# Side-chain changes in a minibinder against a carboxymuconolactone decarboxylase-like protein

The target is a carboxymuconolactone decarboxylase-like domain-containing protein.

Target sequence: MSGSDEGSADRLREFTEFRQRMNQRILAEPNQVVRRFFALDTQTYQAGTLDVKTKELLGLVASMVLRCDDCISYHVAQCKEAGVSREEFFETFSVGLVVGGSIVIPHLRRAVDFLDQLESGAQAPAPHAHD

Starting binder sequence: NILKEMIKIADKKLLAVQNILQAGIYDPKTAGFIKNMSKKEIITLENELLDEIDELQEELKKQEAQ

Folding the sequences together gives this model.
């Protein structure tokens, strides 16, 4: 068992597990404003005039400019689920770089590393697909 | 107190719904009631449950203020 494989799987697993556990914990608190904020986020990314793929790409680029690594990881995973290609990812990344400047580069490194893990078959458990 | 029990039931349903939507966690013991629902229907139910809890909590506050 190689340390690099174990380290890569650790990042994806840690992100998925922590997000799942802490979202459950947060939403268990009886605060309706917090609960409604999470519900609004879900609604925002539903298909409307813009399809799901487009909305997730918008969320990804916004997250890059905000330099929120967990937000970026989430939207990379959602974009992958929506069928975004590697070419489309890099065009989106280029928008983030132009808007946010060189400060975005460290976050781009992490985003590409995360995307590589997803493409190599080290996958986070899919969100319930509503199937 | 009926209001408190209704809030508890709605709260459990909302948690099951939000665990699916926000975390991808499906527990058939608690989420069986939405097993055959589409994502659009689950999101609609989420909003209905949120509104129901707000209404019940408001009514409970009125009852307890008397």
């Amino acid at each position: 068992m190689s340390g690099s494989d174990e380290g890569s799987a650790d990042r994806l697993r840690e992100f998925t597990e922590f997000r799942q556990r802490m979202n459950q914990r947060i939403l268990a608190e009886p605060n309706q404003v917090v609960r409604r904020f999470f519900a609004l986020d879900t609604q925002t990314y539903q298909a409307g005039t813009l399809d799901v793929k487009t909305k997730e790409l918008l969320g990804l680029v916004a997250s890059m400019v905000l330099r929120c690594d967990d937000c970026i990881s989430y939207h990379v995973a959602q974009c992958k689920e929506a069928g975004v290609s590697r070419e489309e990812f890099f065009e989106t990344f280029s928008v983030g770089l132009v808007v946010g400047g060189s400060i975005v580069i460290p976050h781009l490194r992490r985003a590409v590393d995360f995307l590589d893990q997803l493409e190599s078959g080290a996958q986070a458990p899919a969100p319930h697909a509503h199937d | 107190n009926i209001l408190k029990e209704m809030i508890k039931i709605a709260d459990k349903k909302l948690l099951a719904v939000q665990n699916i939507l926000q975390a991808g966690i499906y527990d058939p013991k608690t989420a069986g009631f939405i097993k055959n629902m589409s994502k659009k229907e689950i999101i609609t139910l989420e909003n209905e449950l949120l509104d129901e809890i707000d209404e019940l909590q408001e009514e409970l506050k009125k009852q307890e203020a008397q």

All structures and rankings here are computed predictions of the interface, and none has been checked by experiment.

1. The first variant combines Q18E and A23Y in helix 1 with I53T in helix 3. It ranks worse than the starting binder, which remains the template, the best design so far and the basis for the next changes. Binder Q18 hydrogen-bonds to the backbone of target R35, whereas E18 bonds to target T42. Y23 stays against target Q20 but trades the backbone hydrogen bond there for a bond to target N23, and T53 still meets target Q32. Binder Q22 also loses contacts with target R19 and F38, so the cost may be spread over several positions.

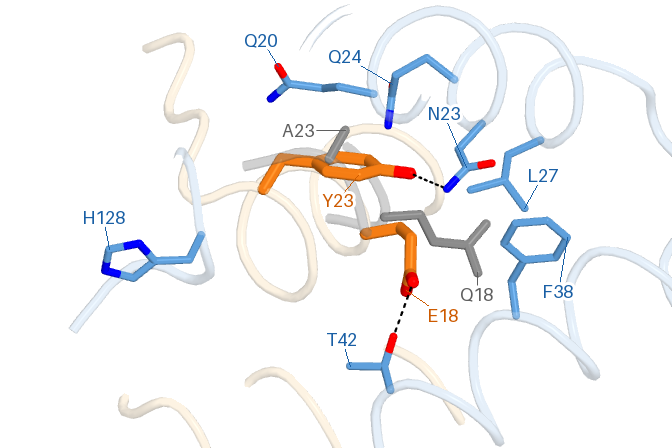
A23Y and Q18E near target Q20, N23, L27 and T42, with old side chains in gray, new ones in orange and target residues in blue. Each close-up shows one of several predicted models, with close polar atoms joined by dashes; the text goes by what most predictions agree on, which may be fewer bonds.

2. With K39H and D54S, both in helix 3, the design ranks worse. Binder K39 lies against target Q46, while histidine finds no lasting partner. S54 hydrogen-bonds to target Q32 and R36, but a neutral serine cannot replace the aspartate's salt bridge to that arginine. Either loss could explain the drop.

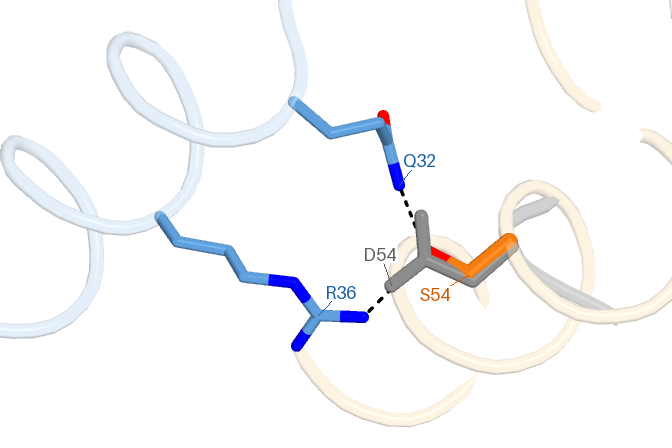
D54S beside target Q32 and R36.

3. Pairing Q22H in helix 1 with I43E in helix 3 leaves the ranking about the same, so the template stays. H22 still nestles against target L27 and F38, but lacks the glutamine's hydrogen bonds to target R19, F38 and T42. E43 exchanges the isoleucine's packing against target T42 and Q46 for a hydrogen bond to Q46. The changes may each be neutral, or they may offset one another.

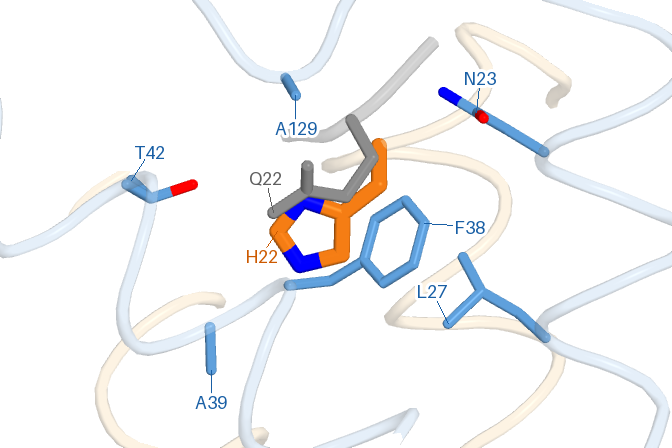
Q22H among target N23, L27, F38 and T42.

4. The neighboring helix 3 changes L50S and D51N rank far worse. In the template, L50 rests against target R35 and R36, and D51 forms a salt bridge with R36. The variant cannot be placed reliably on the target, so its contacts are unknown. Removing a nonpolar surface and a negative charge together plausibly leaves these arginines with too little to hold.

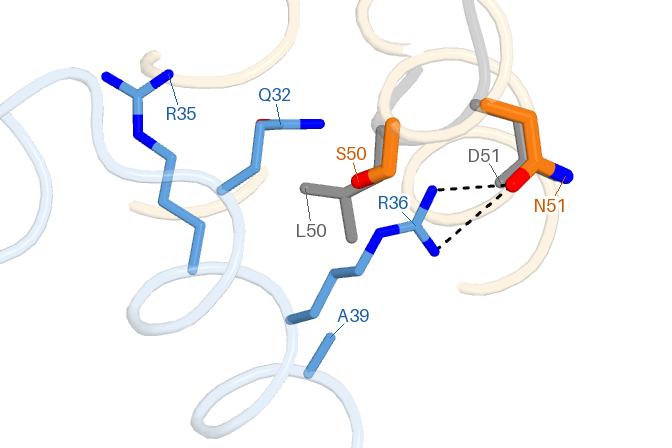
L50S and D51N with target Q32, R35, R36 and A39.

5. Q18Y and L21S, both in helix 1, give a variant that ranks worse. Y18 preserves the contact with target L27 and the bond to the R35 backbone, and adds packing against that arginine. S21 gives up the leucine's light contact with target T42. Elsewhere, binder N19 and D54 lose their packing against target Q24 and Q32, respectively, which suggests a small shift in how the helices sit.

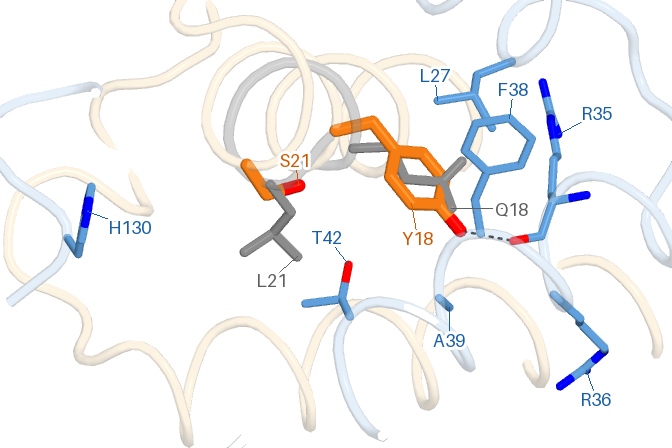
Q18Y and L21S near target L27, R35, F38 and T42.

6. The variant carrying D11Y and L14V in helix 1 ranks worse. Binder D11 forms a salt bridge with target R35. Tyrosine instead leans on target P30 and R35 and makes a backbone hydrogen bond to the arginine, while the shorter V14 still reaches R35. Losing the charge pair is a reasonable explanation, although the valine may contribute.

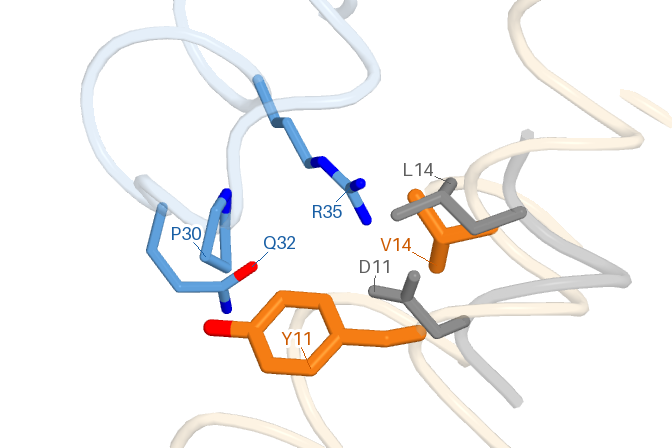
D11Y and L14V beside target P30, Q32 and R35.

7. Together, L14K and I20Y in helix 1 and D54G in helix 3 rank far worse, and no dependable binding geometry emerges. In the template, L14 lies along target R35, D54 pairs with target R36, and I20 has no consistent partner. Lysine would bring a positive charge near an arginine, while glycine removes a salt bridge and tends to destabilize helices. Both are plausible causes, though neither is isolated.

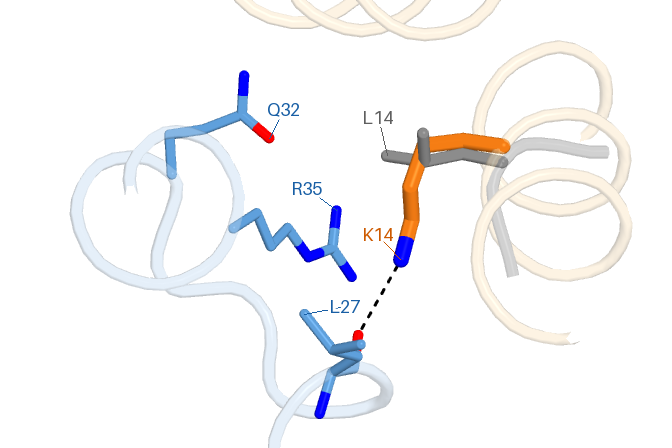
L14K near target L27, Q32 and R35.

8. Changing helix 3 by I43N and E46Y makes the design rank worse. Binder I43 spans target T42 and Q46, but the polar asparagine keeps only T42. Y46 sits against target A39, as the glutamate does. Binder helix 1 also loses contacts, including the bond from Q18 to the backbone of target R35, so the disturbance seems to extend across the interface.

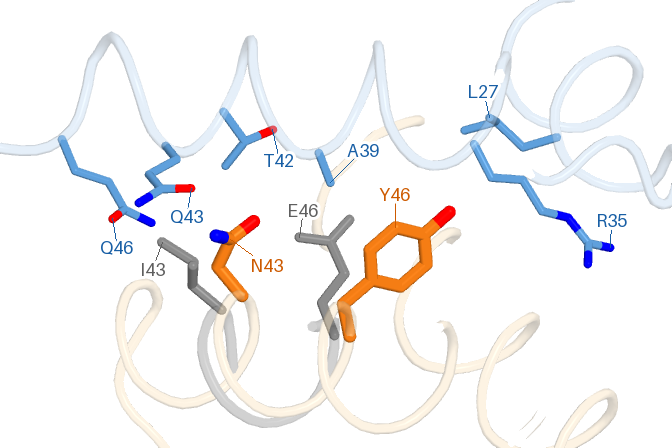
I43N and E46Y with target A39, T42, Q43 and Q46.

9. Next come L14Q in helix 1 and I43S and N47H in helix 3, a combination that ranks worse. Q14 only grazes target R35, and S43 makes faint contacts in place of the isoleucine's packing against target T42 and Q46. H47 keeps the hydrogen bond to target Q43 and adds contact with target A39 and L40. Those additions apparently do not make up for replacing two nonpolar side chains with polar ones.

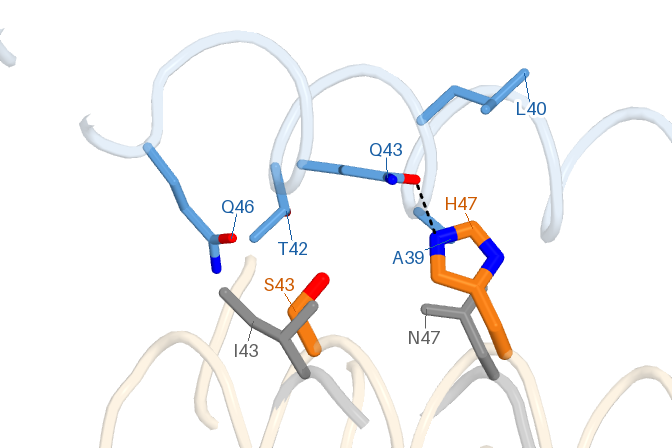
I43S and N47H among target A39, L40, T42, Q43 and Q46.

10. With D11E, Q18N and A23Q, all in helix 1, the variant ranks about level with the template and is not carried forward. E11 preserves the salt bridge to target R35, consistent with charge mattering more than length here. The shorter N18 still meets target L27 but loses the bond to the R35 backbone. Q23 bonds to the backbone of target Q20 and lies against Q20 and Q24, which may compensate.

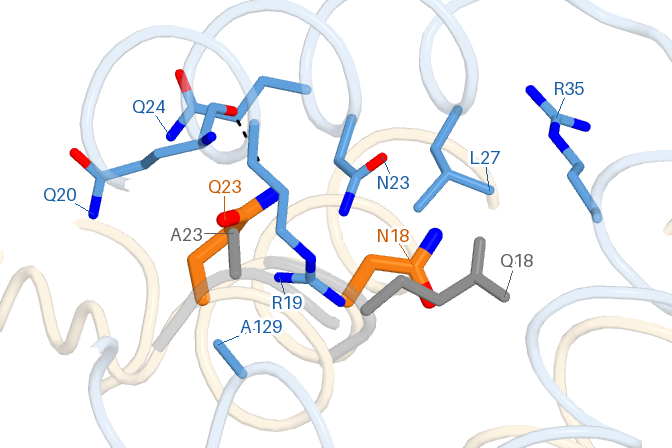
A23Q and Q18N near target Q20, Q24, L27 and R35.

11. Q22H in helix 1, now paired with N47T in helix 3, ranks better, and both changes enter the template. H22 lies against target L27 and F38 and, unlike in variant 3, retains a hydrogen bond to target T42. A ring with polar nitrogens is a reasonable match for this mixed surface. T47 bonds to target Q43 just as asparagine does. Binder Q18 gains packing against target R35, but other helix 1 contacts fall away, so the contacts do not clearly explain the gain or assign it to either change.

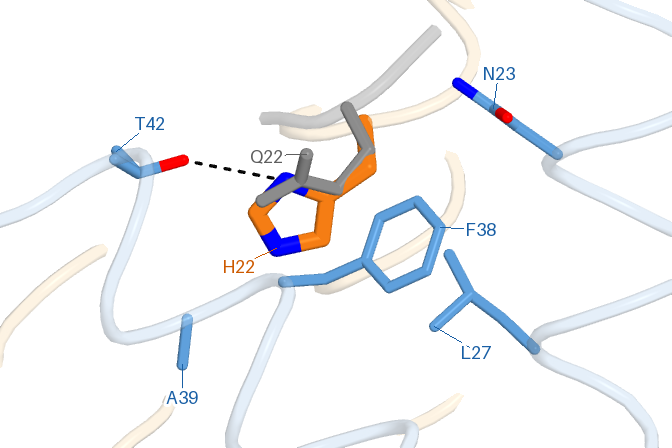
Q22H with target N23, L27, F38, A39 and T42.

12. On this template, L21I and A23K in helix 1 with D51I in helix 3 rank far worse. The complex is too uncertain for new contacts to be read. Beforehand, L21 only skims target P127, A23 fits against target Q20, N23 and Q24, and D51 pairs with target R36. Since variant 10 accommodates glutamine at position 23, size alone seems a less likely cause than the added positive charge or the lost salt bridge.

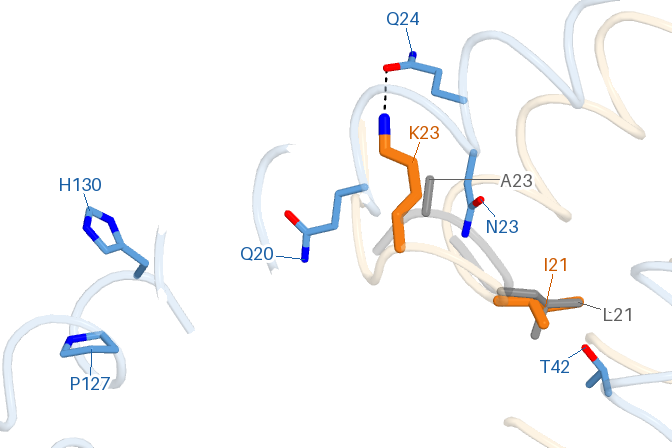
A23K and L21I near target Q20, N23, Q24 and P127.

13. Introducing E46H, L50Y and I53Y along helix 3 produces a variant that ranks far worse, with no trustworthy placement on the target. The template residues lie against target A39, R36 and Q32, respectively. Three rings on the same helix face may crowd the target surface, though their separate effects are unknown.

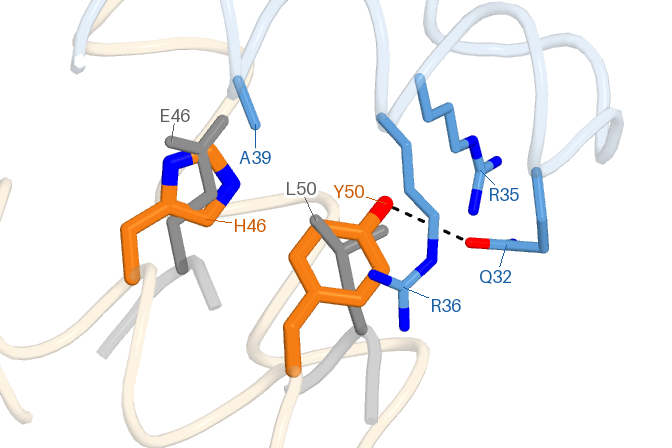
L50Y and E46H beside target Q32, R35, R36 and A39.

14. The pair N19S in helix 1 and L50Q in helix 3 ranks far worse. S19 turns a marginal contact with target Q24 into packing and a hydrogen bond. Q50 stays against target R36 and bonds to the backbone of target R35, but loses the leucine's backbone hydrogen bond to target Q32. These contacts hardly account for so large a drop. One possibility is that position 50 is a costly place to bury a polar amide.

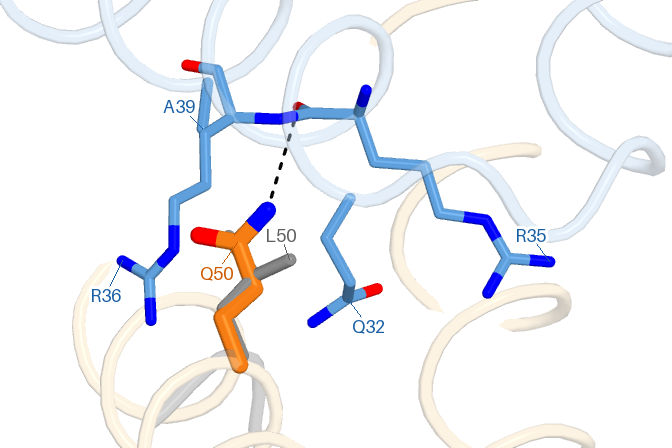
L50Q with target Q32, R35, R36 and A39.

15. With L15V and I20F in helix 1, the design ranks better and becomes the template. V15, like the leucine, only brushes target L27 and R35. I20 has glancing contacts with the target's C-terminal tail, whereas F20 settles against H130 in that tail. An aromatic ring meeting a histidine is a plausible source of the gain, although the valine's share is not separated out.

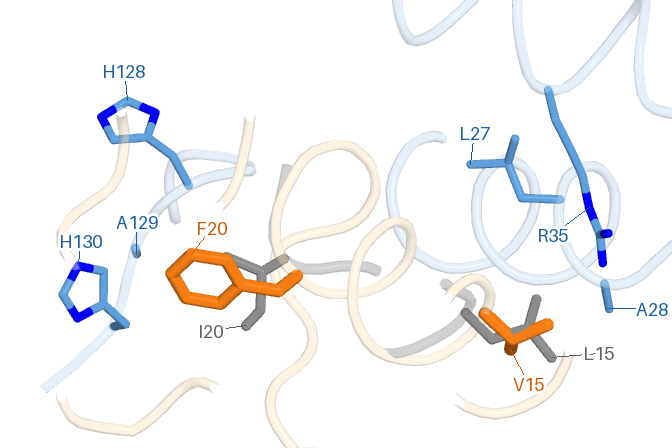
I20F and L15V near target L27, A28, R35, H128 and H130.

16. Combining H22Q in helix 1 with L50D in helix 3 ranks far worse and leaves the binder's position unresolved. In the template, H22 meets target L27, F38 and T42, and L50 lies against target R35 and R36. Glutamine at position 22 is compatible with the starting interface, which points to L50D as the likelier cause. Although aspartate complements the arginines' charge, it offers little surface for their nonpolar stems.

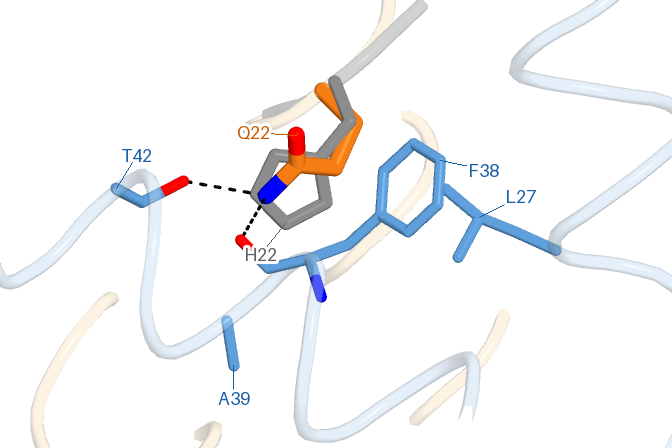
H22Q among target L27, F38, A39 and T42.

17. V15Q and F20D in helix 1, together with I42L in helix 3, rank better, and all three pass into the template. Q15 reaches target A28. D20 replaces the ring's contact with hydrogen bonds to target H128 and H130 and also rests against H128, while L42 gains a slight touch on H130. Binder Y26 now meets target H128 too. A carboxylate is a good acceptor for histidine hydrogen bonds, so fuller engagement of the tail may underlie the gain, though no change is tested alone.

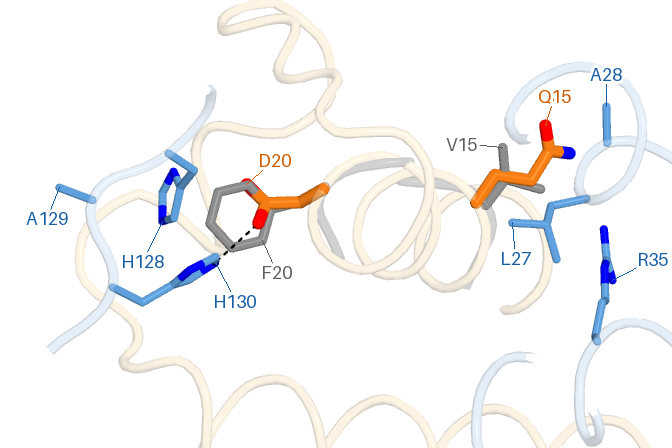
F20D and V15Q with target L27, A28, H128 and H130.

18. Two helix 3 changes, E46T and D54T, make the design rank far worse. T46 keeps only a trace of the glutamate's contact with target A39. T54 hydrogen-bonds to target Q32 and R36 but cannot form the salt bridge to R36. This echoes S54 in variant 2 and suggests that a hydroxyl is a poor substitute for the charge, although each variant carries a second change.

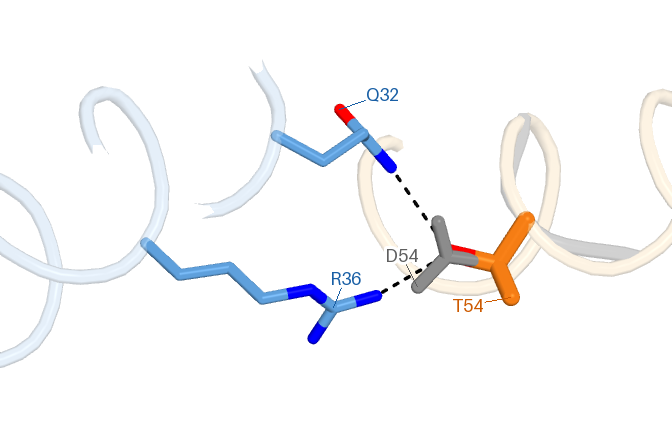
D54T next to target Q32 and R36.

19. The variant with Q18Y in helix 1 and K35H in helix 2 ranks far worse. Y18 remains against target L27 and R35 but loses the hydrogen bond to the R35 backbone, and H35 gives up the lysine's faint contact with target H128. Binder Q15, H22 and A23 also lose some packing. Tyrosine keeps that bond in variant 5, which still ranks worse, so displacement of neighboring contacts by the ring fits both cases better than the lost bond alone.

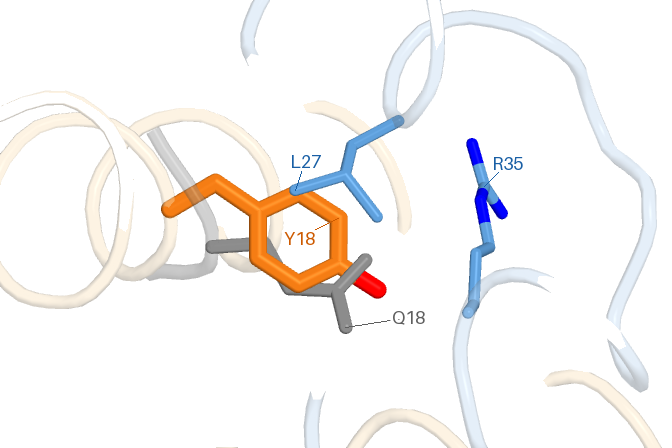
Q18Y beside target L27 and R35.

The best design overall is variant 17, which differs from the start by L15Q, I20D, Q22H, I42L and N47T. It ranks far better than the starting binder, and its interface is predicted with confidence.

Final binder sequence: NILKEMIKIADKKLQAVQNDLHAGIYDPKTAGFIKNMSKKELITLETELLDEIDELQEELKKQEAQ

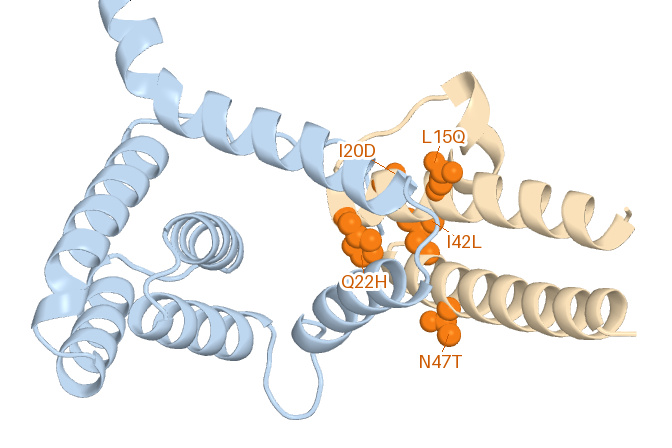
The whole final complex, with the target in pale blue, the binder in pale orange and side chains that differ from the start as orange spheres.

The predictions favor a binder that meets target R35 and R36 with both negative charge and aliphatic surface. That means aspartate or glutamate at binder position 11, aspartates at 51 and 54, and leucines at 14 and 50. Position 50 looks the most demanding, since every variant replacing it, whether with serine, tyrosine, glutamine or aspartate, ranks far worse.

Around target L27, F38 and T42, the favored side chains both pack and hydrogen-bond, as binder Q18 and H22 do. Binder A23 and I25 cover target Q20 and Q24, while binder I43, E46 and I53 line the stretch from target Q46 to Q32. Binder position 20 appears to benefit from engaging the target's tail histidines, through an aromatic ring or, in the best design, an aspartate.

Because the changes come in groups, these preferences are inferences. Taken together, the predictions weigh against neutralizing the acids that face the arginines, placing lysine at binder positions 14 or 23, putting small polar residues at 43, and adding bulky rings at 18, 46 or 50.